Target, a DUF2325 domain-containing protein from Clostridia: MSVVIIGGLDRMNSHYKNICKKHGCKSKVFTQPPANFQNQIGNPDLIVVFTKTVAHKMLDVATLKAQRTGTAIKYCHSSSSGALDEVLSEHLAC

Starting design, an 81-residue minibinder: SRAMQRRLRAEAKRLLPIVKRVAKRLIDSGKANPKEARLLREFVDQLEDIIGDRRILPDEVPIFRDDFKKLVKKILRRNAQ

The site on the target had two neighbouring parts. One held hydrophobic Leu9 and Met12 alongside Asp10, Arg11 and His15. The other comprised Lys52 and a run of serines, Ser78 to Ser81, leading into a helix with Gly82, Ala83 and Glu86. The binder faced them with helix 2, helix 3 and the loop between. All structures were computer models, and the effects on binding were predicted from them rather than measured.

## Variant 1: position 46

In binder helix 2, Gln46 lay against target Leu9 and hydrogen-bonded to target Arg11. Changing Gln46 to Glu was predicted to be strongly beneficial, and the change was carried forward. Glu46 formed a salt bridge with target Arg11 and touched both Leu9 and Met12, while binder Asp67 also paired with that arginine. Glutamate probably suited the site because it added a complementary charge without sacrificing reach.

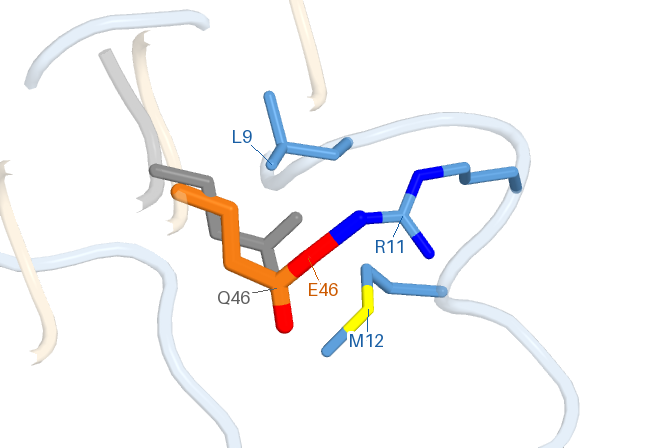
Gln46 to Glu beside target Leu9, Arg11 and Met12, with the old side chain gray, the new one orange and target residues blue. Dashes in these pictures mark polar contacts in a single prediction; the text counts only contacts that most of the models share.

## Variant 2: positions 46, 49 and 60

The changes were Glu46 to Arg, Asp49 to Glu and Glu60 to Asn. Glu46 had paired with target Arg11, Asp49 with target Lys52, and Glu60 had hydrogen-bonded to the target backbone at Ser81 and Gly82. The set was predicted to be strongly deleterious, and no reliable binding arrangement emerged. Repulsion between the two arginines was one plausible cause.

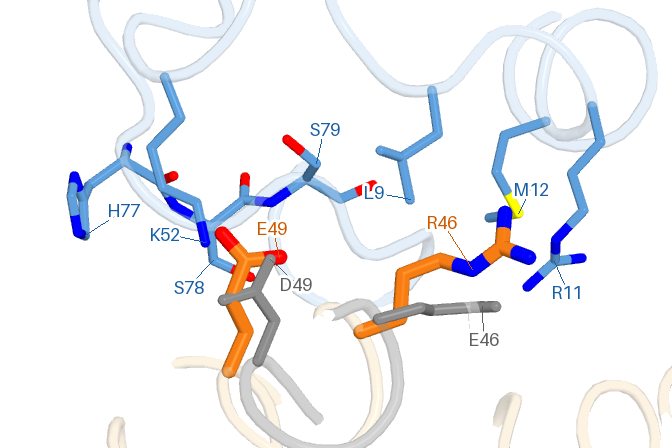
Glu46 to Arg and Asp49 to Glu, laid onto the earlier design's pose near target Arg11, Lys52 and Ser78.

## Variant 3: positions 20 and 39

Lys20 to Gln altered a helix 1 residue with no consistent target contact, and Leu39 to Glu a helix 2 residue resting on target Arg11. The pair was predicted to be beneficial, and both changes were kept. Glu39 only grazed the arginine in this model and binder Asp67 lost its salt bridge, so the contacts did not explain the gain.

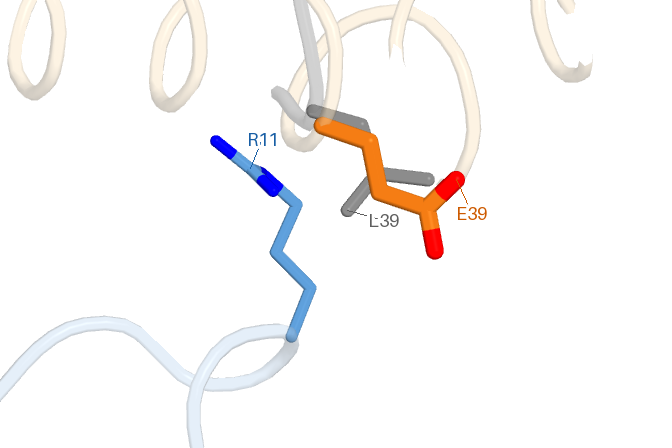
Leu39 to Glu beside target Arg11.

## Variant 4: positions 60 and 67

Glu60 to Met and Asp67 to Tyr replaced two helix 3 acids, which had hydrogen-bonded to the target's Ser81–Gly82 backbone and His15, respectively. The predicted effect was severely deleterious, and the binder could not be placed with confidence. Methionine cannot reproduce a carboxylate's hydrogen bonds, though either change might have been responsible.

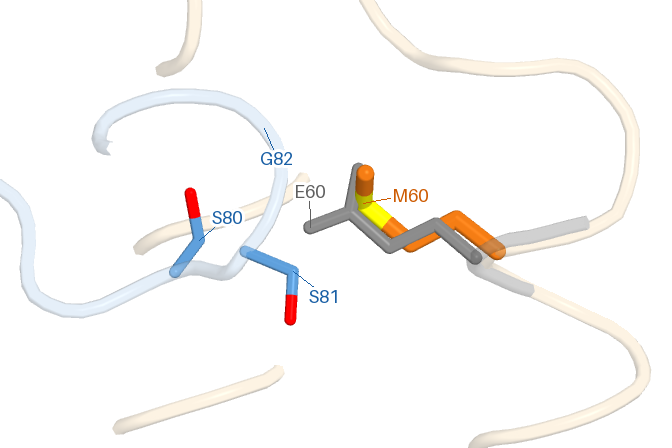
Glu60 to Met, laid onto the earlier design's pose near target Ser80, Ser81 and Gly82.

## Variant 5: positions 42 and 55

Glu42 to Asp came with Arg55 to Tyr. Glu42 had touched target Leu9 and bonded to the backbone of target Asp10, near that residue's negative charge; Arg55, in the loop, had only brushed target Gly82 and Glu86. The variant was predicted to be neutral and was not kept. Asp42 retained only the Leu9 contact, and binder Asp67 regained its salt bridge. Losing a hydrogen bond may have been offset by relief from charge repulsion.

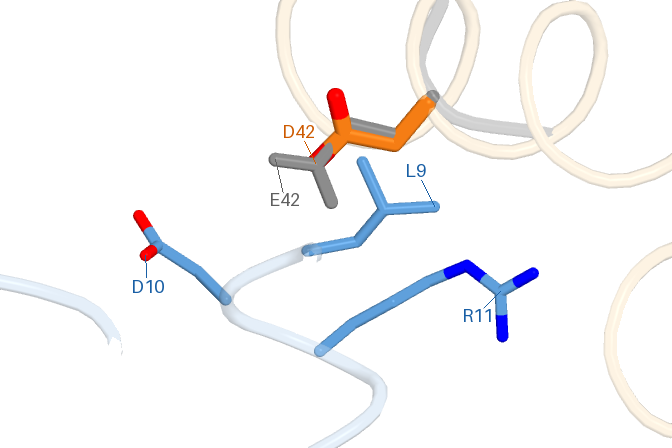
Glu42 to Asp near target Leu9, Asp10 and Arg11.

## Variant 6: positions 57, 62 and 63

This variant combined Leu57 to Pro in the loop with Pro62 to Ala and Ile63 to Leu in helix 3. Leu57 had covered target Ser81, Gly82 and Asp85, Ile63 had grazed target His15, and Pro62 had no regular partner. Predicted to be beneficial, it became the best design so far. Pro57 touched only target Gly82, positions 62 and 63 made no lasting contact, and binder Asp67 again paired with target Arg11. A stiffer loop and a proline-free helix might have steadied the binder, but no single change could be credited.

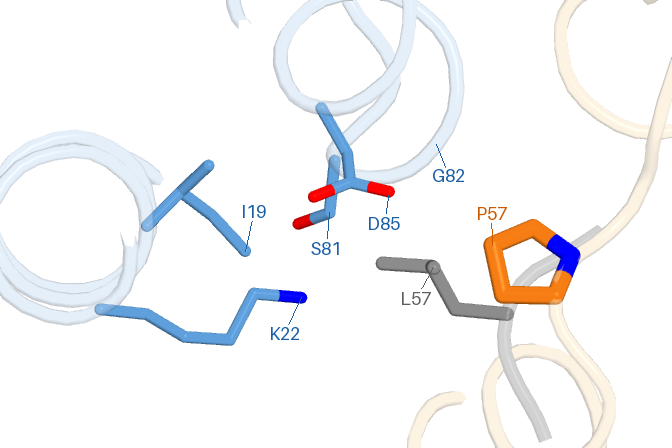
Leu57 to Pro near target Ser81, Gly82 and Asp85.

## Variant 7: positions 39, 46 and 63

The changes were Glu39 to Thr, Glu46 to Gln and Leu63 to Asp. Glu39 now rested on target Arg11, Glu46 formed a salt bridge with it, and Leu63 had no steady contact. Together they were predicted to be strongly deleterious. Thr39 kept its contact, but Gln46 offered the arginine a hydrogen bond in place of the salt bridge, and binder Asp67 lost its bond to target His15. Given variant 1, the missing charge at 46 was the likeliest cause.

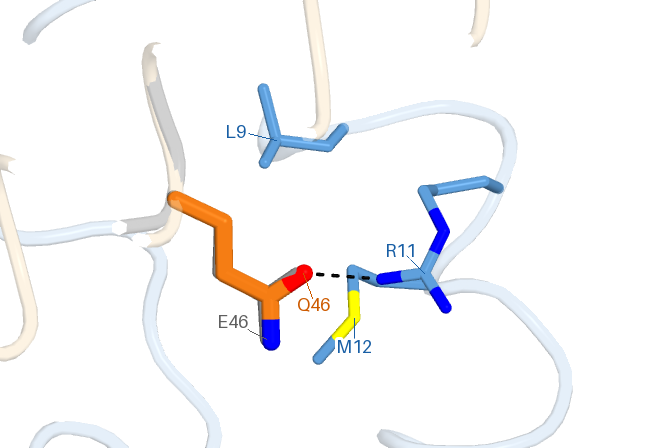
Glu46 to Gln beside target Leu9, Arg11 and Met12.

## Variant 8: positions 42 and 53

Glu42 to Val was paired with Asp53 to Glu. Glu42 had bonded to the target backbone at Asp10 and Arg11, and the loop's Asp53 to target Ser78 and Ser80. A strongly deleterious effect was predicted. Val42 touched only target Leu9, Glu53 lost the Ser78 bond, and binder Glu46 came away from target Leu9 and Met12. New salt bridges elsewhere apparently could not compensate.

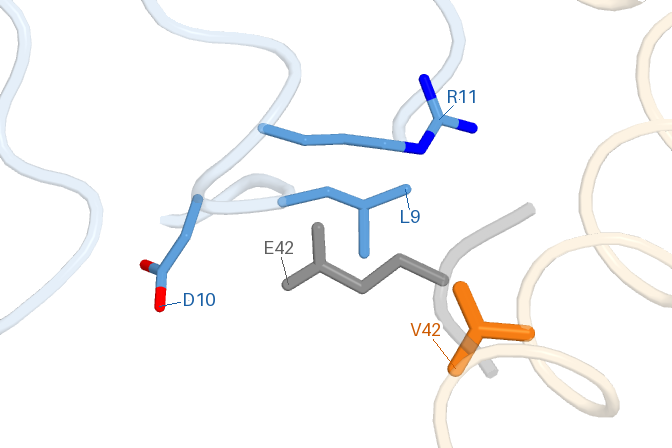
Glu42 to Val near target Leu9, Asp10 and Arg11.

## Variant 9: position 53

Asp53 to Ser altered only the residue linking target Ser78 and Ser80. This alone was predicted to be severely deleterious, leaving no dependable model of the complex. Serine, shorter and uncharged, probably could not engage both target serines.

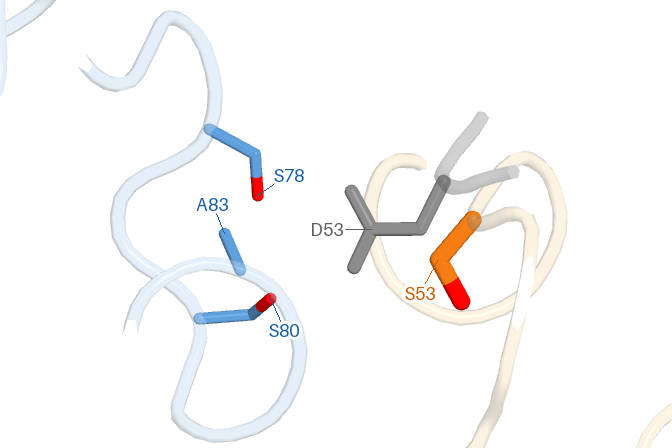
Asp53 to Ser beside target Ser78, Ser80 and Ala83.

## Variant 10: positions 43, 45 and 53

Phe43 to Tyr, Asp45 to Glu and Asp53 to Glu each enlarged a side chain a little. Phe43 had lain against target Arg11, Asp45 had skimmed target Leu9, and Asp53 had held the two target serines. The combination was predicted to be strongly deleterious, and the binder's placement became uncertain. Even conservative changes may have disturbed a close fit.

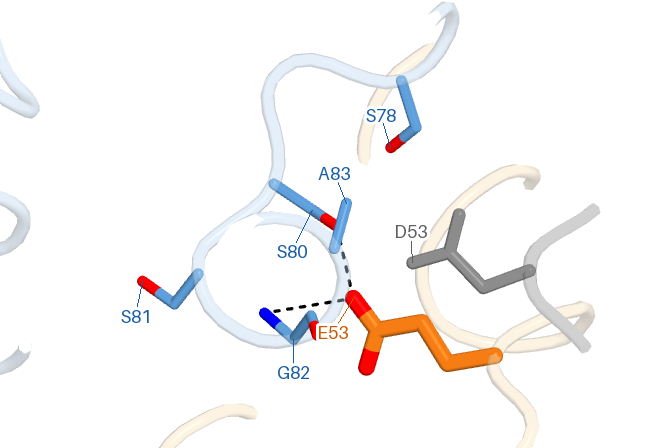
Asp53 to Glu near target Ser78, Ser80 and Gly82.

## Variant 11: position 49

Asp49 to Thr replaced a helix 2 residue that paired with target Lys52, touched target Ser78 and bonded to the backbone of target Ser79. The prediction was strongly deleterious, with no trustworthy binding mode. Threonine cannot form the salt bridge, and its branched shape probably fitted the serine loop poorly.

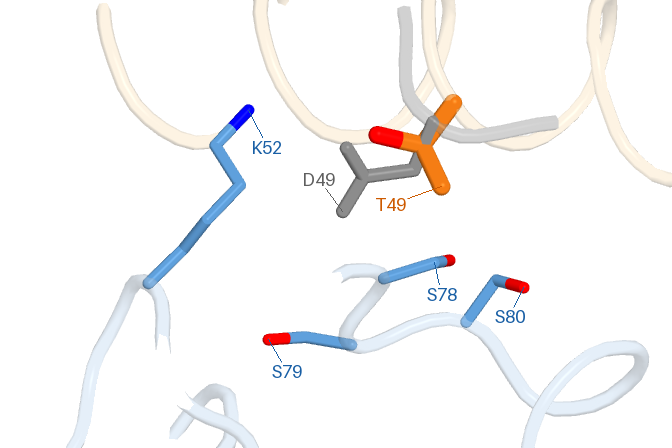
Asp49 to Thr beside target Lys52, Ser78 and Ser79.

## Variant 12: positions 42 and 57

Glu42 to Gln removed a charge near target Asp10, while Pro57 to Lys replaced the residue resting on target Gly82. These changes were predicted to be deleterious. Gln42 preserved the backbone hydrogen bonds, and Lys57 reached target Asp85 but also approached target Lys22. Repulsion between the lysines or a looser loop could have accounted for the loss.

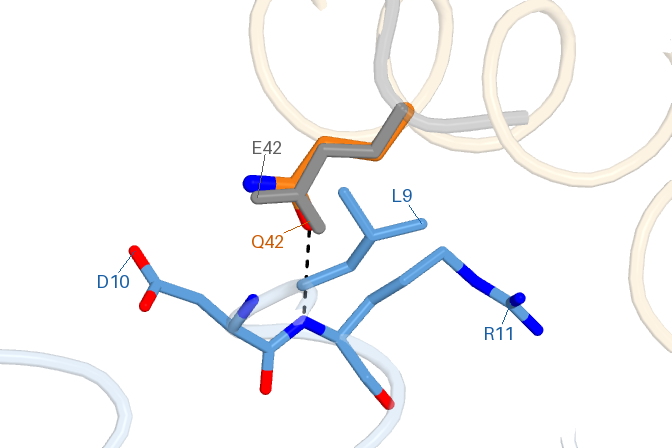
Glu42 to Gln near target Leu9, Asp10 and Arg11.

## Variant 13: positions 42, 43 and 57

The changes were Glu42 to Leu, Phe43 to Glu and Pro57 to Leu, whose original residues met the target at Leu9–Arg11, Arg11 and Gly82, respectively. They were predicted to be severely deleterious. Glu43 gained a salt bridge with target Arg11 while binder Glu46 lost its own, and Leu42 made no backbone bonds. The new acid may have competed for the arginine.

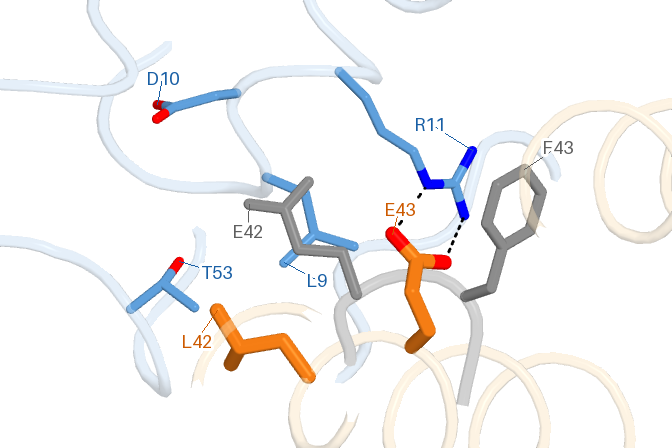
Glu42 to Leu and Phe43 to Glu near target Leu9, Asp10 and Arg11.

## Variant 14: positions 42, 46 and 57

Glu42 to Met and Glu46 to Asp altered the acids facing the target's Leu9–Met12 stretch, and Pro57 to Leu the contact with target Gly82. The result was predicted to be strongly deleterious. Asp46 kept the salt bridge but no longer reached target Met12, and Met42 lacked the backbone bonds. This suggested that length mattered at 46 as well as charge, although the other changes clouded the comparison.

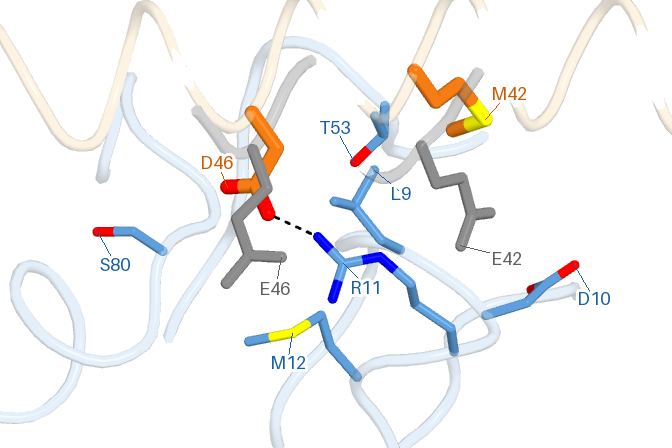
Glu46 to Asp and Glu42 to Met near target Leu9, Arg11 and Met12.

## Variant 15: positions 42 and 60

Glu42 to Tyr and Glu60 to Val replaced acids bonded to the target backbone, at Asp10–Arg11 and Ser81–Gly82. The pair was predicted to be highly deleterious and yielded no convincing complex. Valine's side chain cannot accept hydrogen bonds, and tyrosine's bulk may have added to the cost.

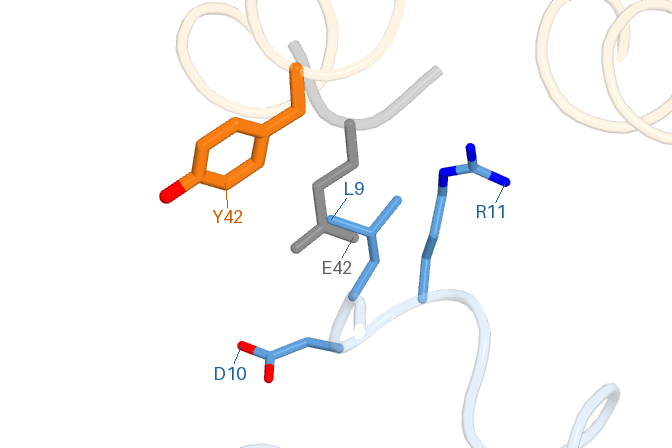
Glu42 to Tyr near target Leu9, Asp10 and Arg11.

## Variant 16: positions 42 and 53

Glu42 to Gln and Asp53 to Asn put amides in place of the acids contacting target Leu9–Arg11 and target Ser78 and Ser80. The predicted effect was strongly deleterious, with the binding arrangement unresolved. Because Gln42 had kept its bonds in variant 12, the lost charge at 53 was the more likely cause.

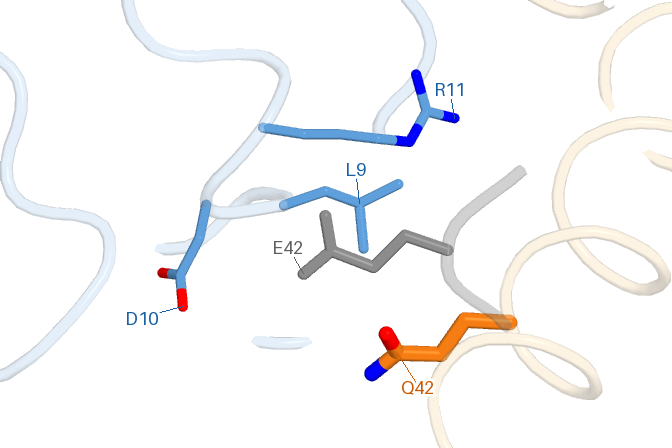
Glu42 to Gln beside target Leu9, Asp10 and Arg11.

## Variant 17: positions 49 and 57

Asp49 to Tyr replaced the partner of target Lys52, and Pro57 to Leu that of target Gly82. This was predicted to be severely deleterious, and the binder found no well-defined position. Earlier designs had accommodated Leu57, which pointed to the large, uncharged tyrosine.

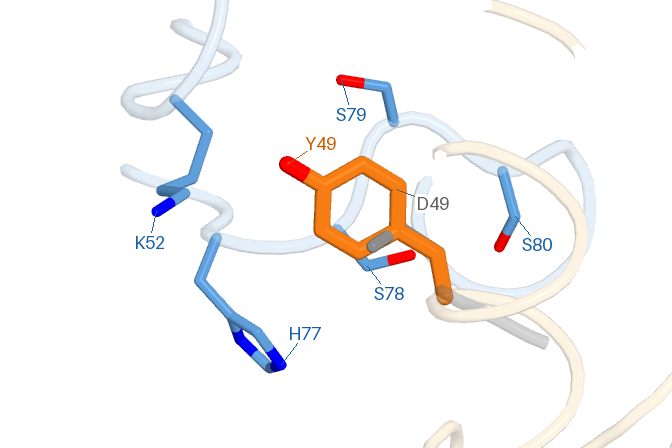
Asp49 to Tyr near target Lys52, His77 and Ser78.

## Variant 18: position 43

Phe43 to Asp exchanged the ring lying against target Arg11 for a small acid. It was predicted to be strongly deleterious, and no contacts could be reliably assigned. Aromatic rings pack well against arginine, and an opposite charge apparently could not replace that surface.

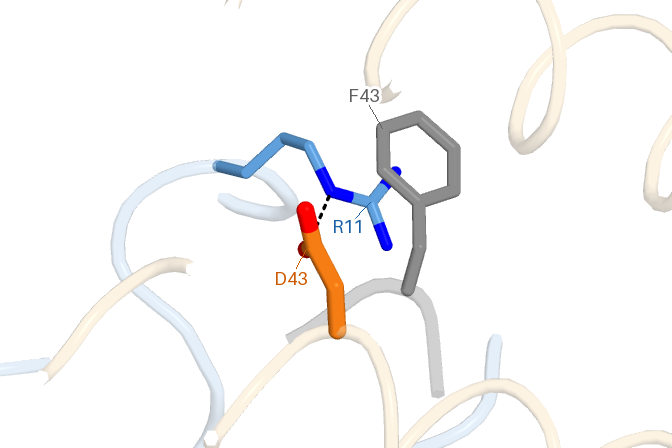
Phe43 to Asp beside target Arg11.

## Variant 19: positions 43 and 50

Phe43 to Tyr added a hydroxyl to the ring on target Arg11, and Ile50 to Leu reshaped a helix 2 residue that scarcely reached target Ser80. The pair was predicted to be strongly deleterious and gave no credible bound structure. The hydroxyl or altered helix packing might have been responsible, but no contacts were available to decide.

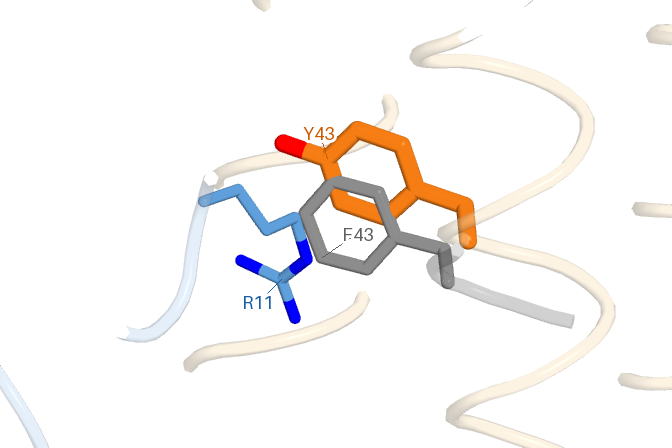
Phe43 to Tyr beside target Arg11.

## The best design and the target's preferences

The best design overall was variant 6: SRAMQRRLRAEAKRLLPIVQRVAKRLIDSGKANPKEARELREFVDELEDIIGDRRIPPDEVALFRDDFKKLVKKILRRNAQ

It carried Lys20 to Gln, Leu39 to Glu, Gln46 to Glu, Leu57 to Pro, Pro62 to Ala and Ile63 to Leu. Its interface was modelled with confidence, and it was predicted to be far better than the start.

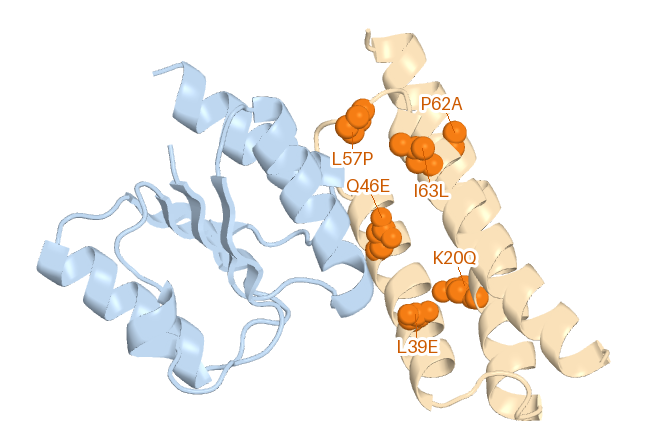
The final complex, with the target pale blue, the binder pale orange and side chains that differ from the start as orange spheres.

The predictions favored precisely placed acids on the binder. Single changes gave the clearest evidence: glutamate at 46 for target Arg11, Leu9 and Met12, aspartate at 49 for target Lys52 and the serine loop, and aspartate at 53 for target Ser78 and Ser80. At 43, however, phenylalanine was preferred to an acid against the arginine.

Combined changes gave weaker support for binder Glu60 at the target's Ser81–Gly82 backbone, Asp67 at target Arg11 and His15, an acid at 42, and Glu39 and Pro57. The predictions argued against neutralizing or resizing the central acids, replacing Phe43, putting a hydrophobic residue at 42 or 60, or bringing a positive charge near target Lys22.